Client: My target is a ribbon-helix-helix CopG domain-containing protein from an unclassified Caudoviricetes virus: MTGIRVYTLLTPGQKAELTALAAKLDRSVSYLIGRAIKDHIGGRARYSSAEATKKVFTRTDKETADRVKAVAAANSVHEWEVVNAAVETYLEAQN

My starting binder is a nanobody: DVQLVESGGGLVQPGGSLRLSCAASESSFSGHRMAWYRQGPGEQRELVAVIFNGDITLYADSVKGRFTISRDNAKNMVYLLMSNLRPEDTAVYYCNRRRSGPWGQGTQVTVSS

The predicted pose of the binder on its target:
């Protein structure tokens, strides 16, 4: 089963934090982006800044990819901005 | 929302040490990553150190080996121990939970002979 590719742009700081967390959890950055989308999409979000320059991606199921599209449309933003906001929320909420 | 108050700044000679403190008005530190940022004269605010739950830490390259971030969740406190301070560490230091804000007043650190 091939997942659907979903990408985002991260600031250097977001990328550094996500990379460090992935290493500590023995997971990939791609895996953590997938978790961020599933757990945090559609929450209260400030959508991305121009400082987001580091392209990263994950693969996910159709339902999740469709949710990204729907949230992006509802908020008049790009899909990558929805994913960026989910990643930021994921980082803020790390327990 | 969470109110964060920074303290512990001051004037110090090069090579000196300071311990910065960050107090929260609520107990919501637990379960959140916390970070220290700094902003020097005429510069943009930059990330200095991050502490995630489970004591996972990240440091800017310019402070690695000299600064230590730590937390005490029972006291709702975050700390930044700064050692071997250099003039380029002169800045207003802010603790922060969310990158989007809100931001407090910060605490001034001045490293000068």
């Amino acid at each position: 089963m091939t997942g659907i590719r979903v990408y985002t742009l991260l600031t250097p700081g977001q990328k550094a934090e996500l990379t460090a967390l992935a290493a500590k959890l023995d997971r990939s950055v791609s895996y953590l982006i997938g978790r961020a989308i599933k757990d945090h999409i559609g929450g209260r979000a400030r959508y991305s800044s121009a400082e987001a320059t580091k392209k990263v991606f994950t693969r996910t199921d159709k339902e999740t990819a469709d949710r990204v599209k729907a949230v992006a449309a509802a908020n008049s933003v790009h899909e990558w901005e929805v994913v960026n906001a989910a990643v930021e929320t994921y980082l803020e909420a790390q327990n | 929302d969470v109110q964060l108050v920074e303290s512990g700044g001051g004037l110090v000679q090069p090579g000196g040490s300071l311990r910065l403190s960050c107090a929260a008005s609520e107990s919501s530190f637990s379960g959140h990553r916390m970070a220290w940022y700094r902003q020097g004269p005429g510069e943009q605010r930059e990330l200095v150190a991050v502490i995630f739950n489970g004591d996972i830490t990240l440091y800017a390259d310019s402070v690695k080996g000299r600064f230590t971030i730590s937390r005490d969740n029972a006291k709702n406190m975050v700390y930044l121990l700064m050692s071997n301070l250099r003039p380029e560490d002169t800045a207003v230091y802010y603790c922060n939970r969310r990158r989007s804000g809100p931001w407090g007043q910060g605490t001034q650190v001045t490293v000068s002979s």

Where does it sit?

Consultant: Mainly against two helical stretches of the target, one carrying A16, E17, A20, L21 and K24, the other E88, L91 and E92, followed by a tail ending at N95. Numbering is sequential along each chain, without an antibody scheme. Every structure and outcome we discuss is a model's prediction, plausible but unmeasured.

Client: The binder's H32 in CDR1 grazes target E92 and N95, while G54 in CDR2 has no steady contact. Does binding survive H32Y with G54N intact?

Consultant: Yes, and it is predicted to improve, making this mutant the current lead. Y32 packs against target N95, and N54 brushes K24. The pose shifts: binder F52 trades target L91 for A20 and K24, and binder Y37 hydrogen-bonds to E17. The new seating may explain the gain, but neither substitution can claim it alone.

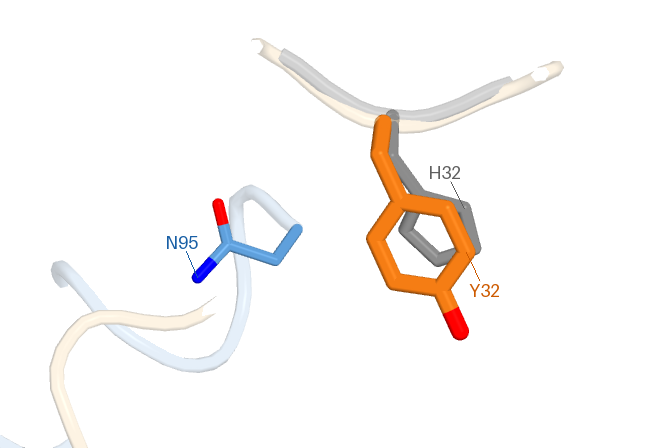
H32Y beside target N95, with the old side chain gray, the new one orange and target residues blue. The close-ups each come from a single predicted structure, whose polar contacts are dashed; the text goes by what most predictions agree on, which may be fewer bonds.

Client: The lead's R98 in CDR3 only skims target E92 and N95. What's the binding outcome of R98I?

Consultant: A large predicted reduction, with no reliable pose. Such light contacts don't explain that. Arginine may support the loop's shape, or its charge may suit the acidic surface nearby.

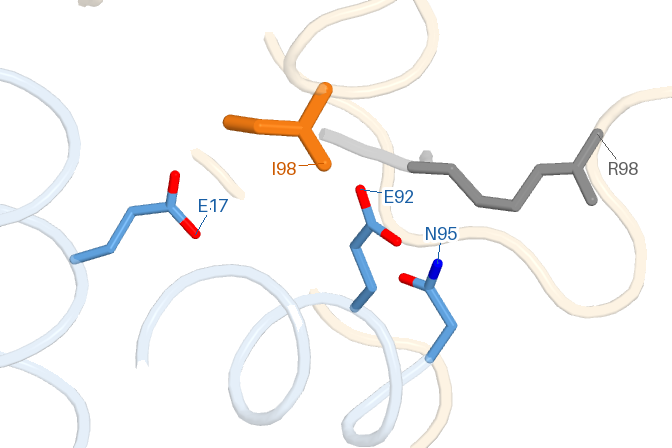
R98I with target E17, E92 and N95.

Client: Binder F29 in CDR1 makes no lasting contact. Would you expect F29S together with R98I to loosen the hold?

Consultant: Yes, I'd expect it to loosen greatly, and no convincing pose emerges. R98I does that alone, so we learn little about F29S.

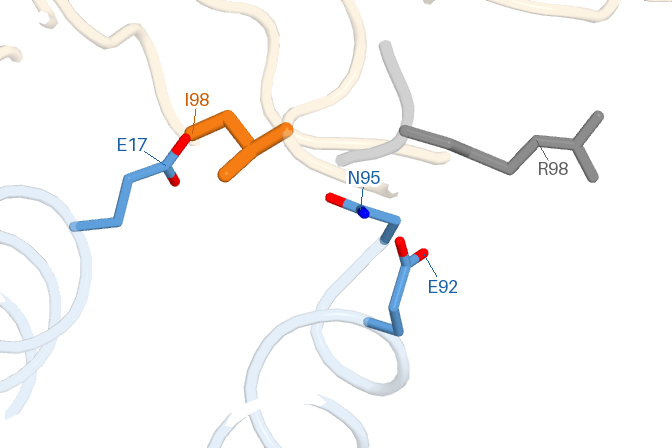
R98I from the F29S pairing, overlaid on the lead's pose, with target E17, E92 and N95.

Client: Binder L58 in CDR2 rests on target A20 and A23. Is L58G with R98I an upgrade or a downgrade?

Consultant: A steep predicted downgrade, again without a dependable pose. With R98I present, the glycine's own effect cannot be read.

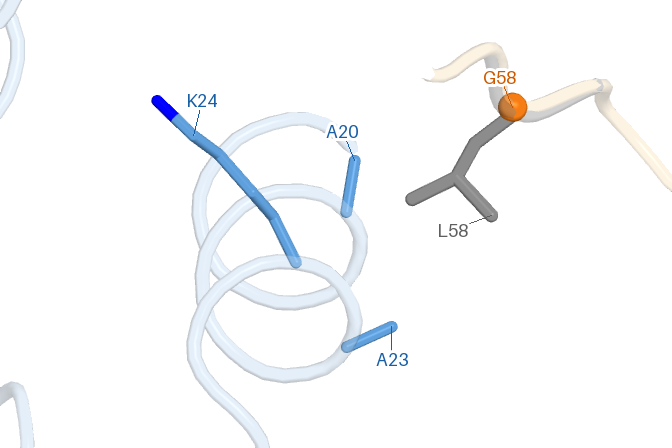
L58G overlaid on the lead's pose, with target A20, A23 and K24.

Client: Binder M34 in CDR1 has no steady target contact. Does binding survive M34I intact?

Consultant: No, it weakens sharply in the model, which cannot place the binder with confidence. Contacts offer no explanation. This position usually faces a nanobody's core, where a branched side chain might disturb loop support.

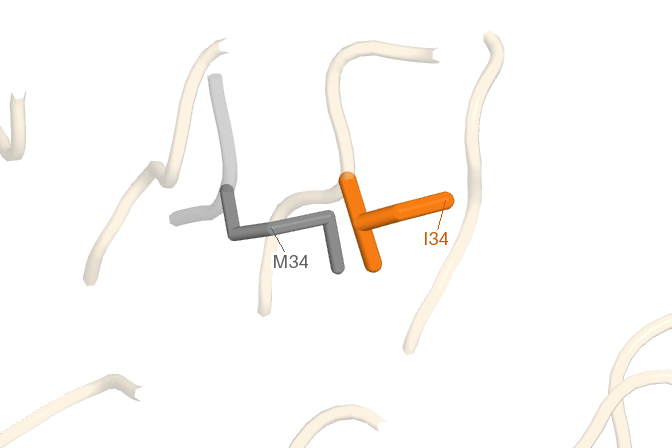
M34I, with no target residue close enough to draw.

Client: Binder S100 in CDR3 hydrogen-bonds to target E92, including through backbone. What comes of S100Q?

Consultant: A large reduction in predicted binding, and no trustworthy pose. Glutamine can also hydrogen-bond, but may be too long for the spacing serine allows.

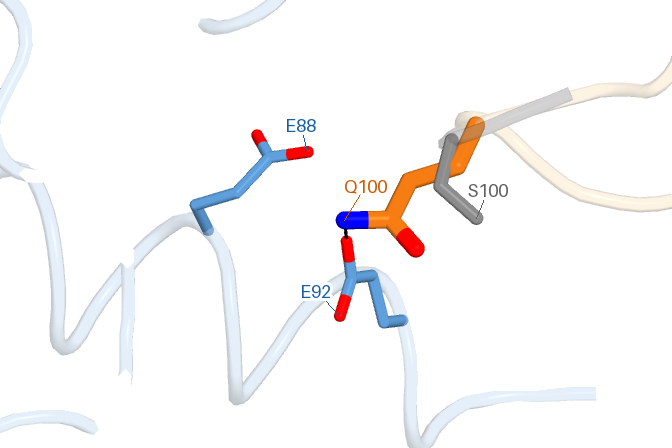
S100Q with target E88 and E92.

Client: Binder Y32 lies against target N95, and F52 in CDR2 covers A20, L21 and K24. Would you expect Y32R with F52K to loosen the hold?

Consultant: Yes, the predicted hold loosens drastically, leaving no credible pose. Both rings give way to positive charges, and lysine seems ill suited to a nonpolar patch beside target K24. Either substitution could be responsible.

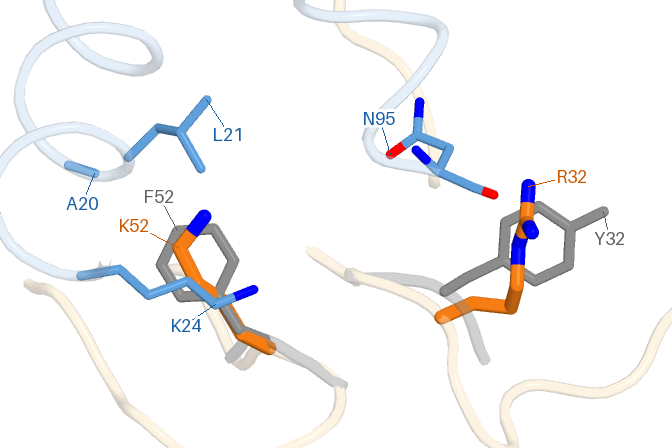
F52K and Y32R overlaid on the lead's pose, with target A20, L21, K24 and N95.

Client: Binder R97 in CDR3 just reaches target N95. Is R97D an upgrade or a downgrade?

Consultant: A severe computed downgrade, with the pose unresolved. Reversing the charge might repel the target's glutamates or unsettle CDR3; the faint contact alone doesn't account for it.

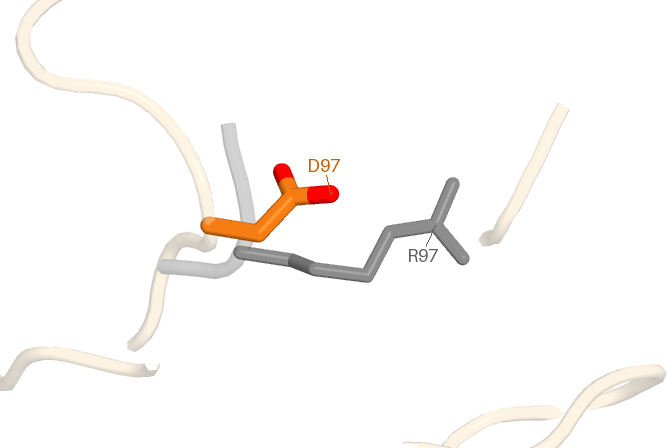
R97D overlaid on the lead's pose, with no target residue close enough to draw.

Client: Back to binder L58, on target A20 and A23. Does binding survive L58G alone?

Consultant: Yes, and the prediction improves, so this becomes the current lead. G58 only grazes target A16 and A20, but binder V50 now packs on E17, I56 packs on K24, and D61 forms a salt bridge with K54. Some hydrogen bonds to target E17 and E92 disappear. Removing bulk probably lets neighboring residues settle against the helix, a benefit R98I apparently masks.

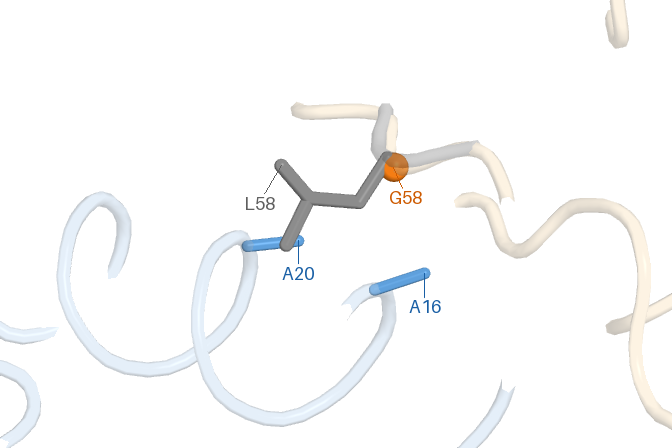
L58G with target A16 and A20, the old binder overlaid on the new pose.

Client: In CDR1, binder G31 has no steady contact and R33 forms a salt bridge with target E17. What's the binding outcome of G31T with R33D?

Consultant: A predicted reduction. T31 stays off the target, D33 pairs with target K24, and binder R98 takes over E17, while V50 loses its packing there. The rearranged charge pairs may be a poorer fit, though the threonine could also contribute.

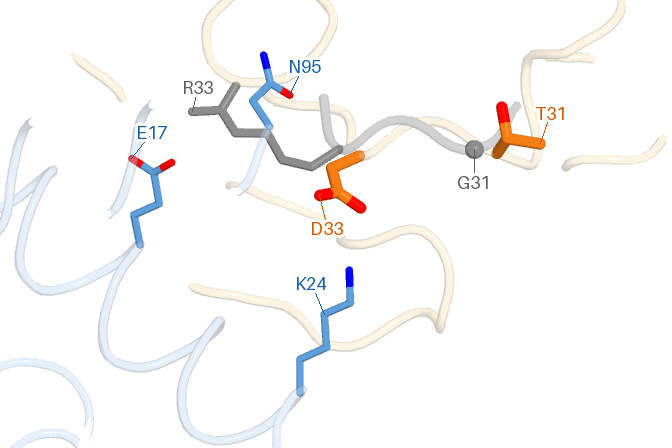
R33D and G31T with target E17, K24 and N95.

Client: Binder T57 in CDR2 brushes target A20. Would you expect T57I to loosen the hold?

Consultant: No, the modelled hold is about unchanged, and the lead keeps T57. Isoleucine brushes A20 just as lightly, so its nonpolar surface probably finds little to bury.

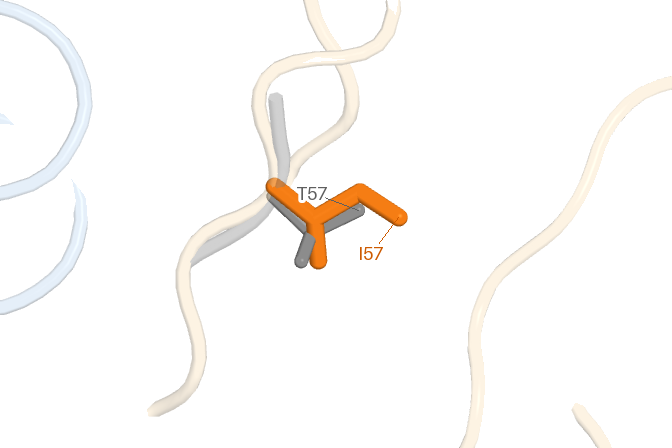
T57I, with no target residue close enough to draw.

Client: Binder N53 in CDR2 skims target K24, and G101 in CDR3 makes no stable contact. Is N53D with G101P an upgrade or a downgrade?

Consultant: A predicted upgrade, and both substitutions enter the current lead. D53 forms a salt bridge with target K24, adding a complementary charge at nearly the same size. P101 stays off the target but could stiffen its loop. The bridge is an appealing explanation, though the two effects aren't separated.

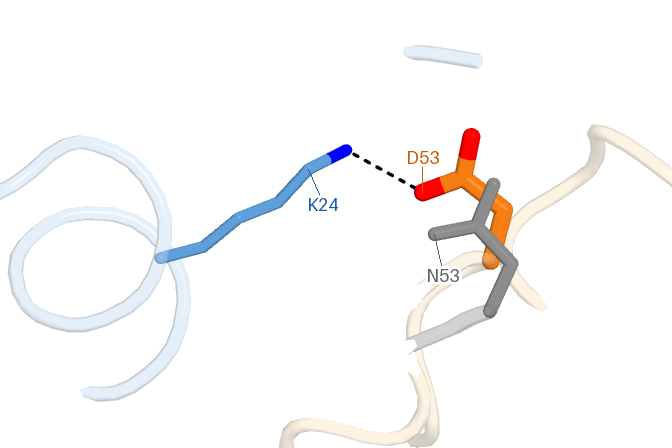
N53D with target K24.

Client: Binder F52 still covers target A20, L21 and K24, while Y59 in CDR2 grazes A16. Does binding survive F52Y with Y59T intact?

Consultant: No, it is predicted to weaken greatly. Both new residues keep the same partners, so contacts don't explain it. Burying tyrosine's hydroxyl could be costly, or losing the ring at 59 could undermine the loop.

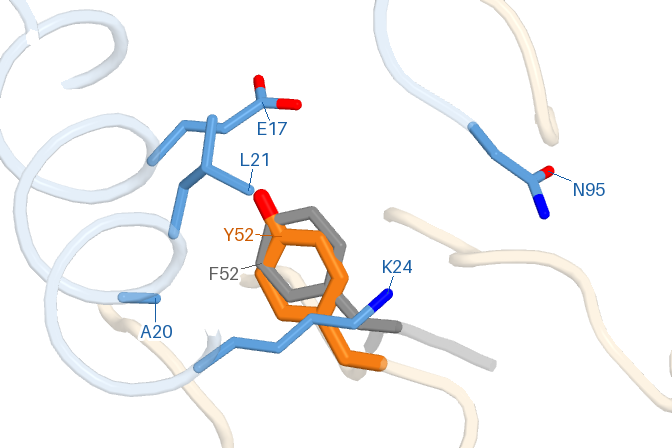
F52Y with target E17, A20, L21, K24 and N95.

Client: Besides F52 on that patch, binder R99 in CDR3 forms salt bridges with target E17 and E88 and packs on L91 and E92. What's the outcome of F52L with R99G?

Consultant: A reduction in computed binding. L52 keeps target A20 and K24 but loses L21, and G99 holds nothing steadily. Binder R98 steps in at E17, apparently without making up the difference. Either loss could matter.

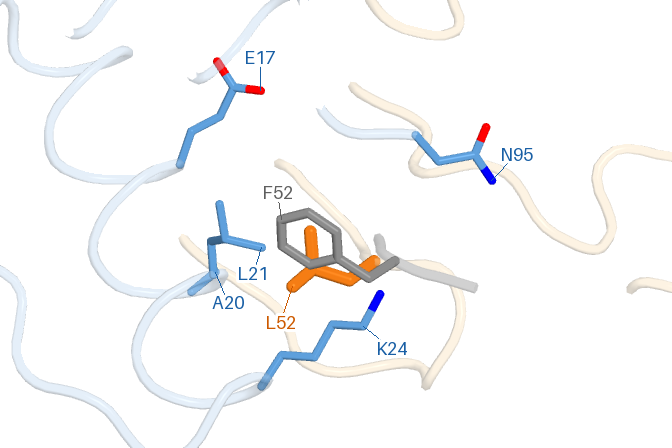
F52L with target E17, A20, L21, K24 and N95.

Client: In this lead, binder G31 grazes target N95 and R98 has no steady contact. Would you expect G31T with R98L to loosen the hold?

Consultant: Yes, markedly, by prediction. T31 loses that touch, while L98 packs on target E17 and makes a backbone hydrogen bond with N95. Binder R33 loses its bridge to E17 and ends up near the like charge of K24. Leucine may displace a better partner for E17, although G31T shares the suspicion.

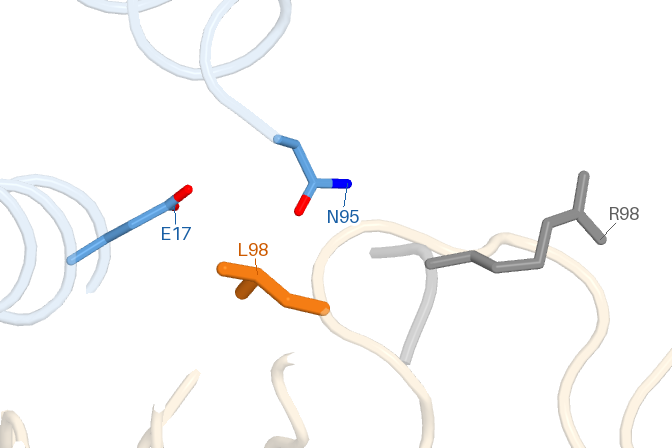
R98L with target E17 and N95, the old binder overlaid on the new pose.

Client: With R98 now off the target, is R98I alone an upgrade or a downgrade for this lead?

Consultant: A large predicted downgrade. I98 packs on target E17, and binder V50 loses its place there, as it does in the leucine mutant. A nonpolar residue at 98 seems to disturb the arrangement around that glutamate.

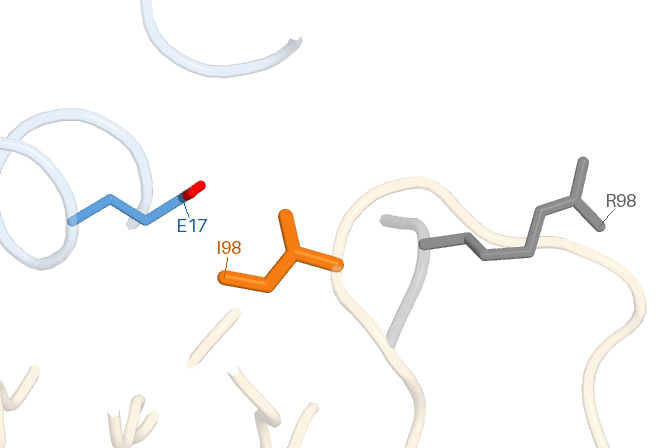
R98I with target E17, the old binder overlaid on the new pose.

Client: Binder S30 in CDR1 has no lasting contact. Does binding survive S30G intact?

Consultant: Yes, essentially intact in the model, and the lead keeps S30. Glycine makes no steady contact either, suggesting this side chain contributes little.

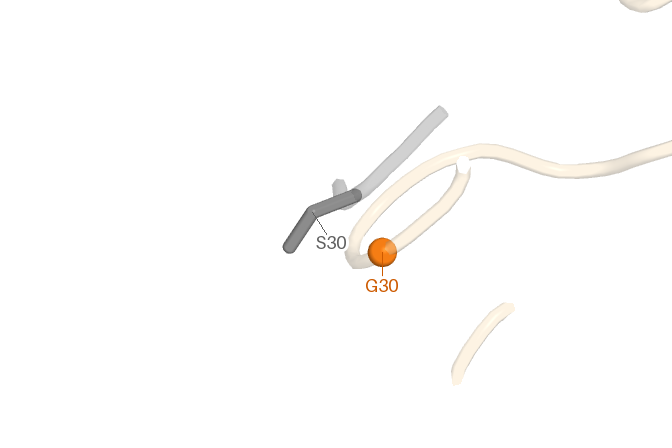
S30G, with no target residue close enough to draw.

Client: Which design comes out best overall?

Consultant: The one carrying H32Y, N53D, G54N, L58G and G101P. Its predicted binding is far better than the start's, with moderate confidence in the interface. Its sequence is: DVQLVESGGGLVQPGGSLRLSCAASESSFSGYRMAWYRQGPGEQRELVAVIFDNDITGYADSVKGRFTISRDNAKNMVYLLMSNLRPEDTAVYYCNRRRSPPWGQGTQVTVSS

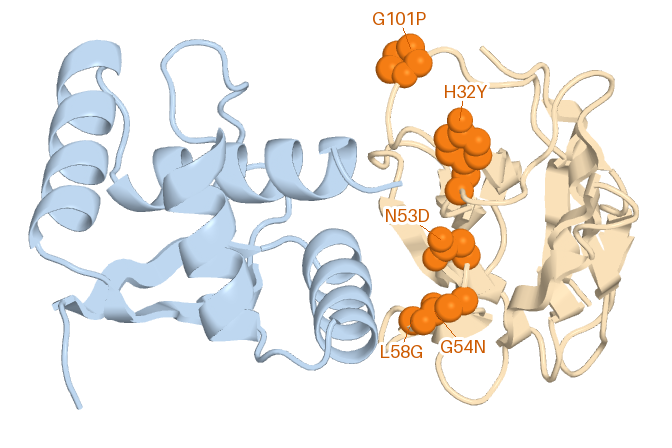
The final complex, target pale blue and binder pale orange, with side chains that differ from the start as orange spheres.

Client: So what does this target want from a binder?

Consultant: The predictions favor positive charge facing its glutamates: binder R33 pairs with E17, and R99 with E17 and E88. They favor nonpolar packing along its helix, with binder F52 over A20, L21 and K24, I56 on A23 and K24, and L47 and V50 against E17. Target K24 suits an acidic partner at binder 53, with N54 alongside, and target N95 accommodates the ring of binder Y32. At binder 58, glycine is favored over leucine, probably because it leaves room.

The predictions argue against nonpolar residues at binder 98, aspartate at 97, glutamine at 100 and isoleucine at 34. Replacing F52, R33 or R99 also looks risky, although those substitutions all come paired with others. Having little target contact does not make a position safe to change: binder 30 and 57 tolerate their substitutions, while M34, R97 and R98 appear worth keeping.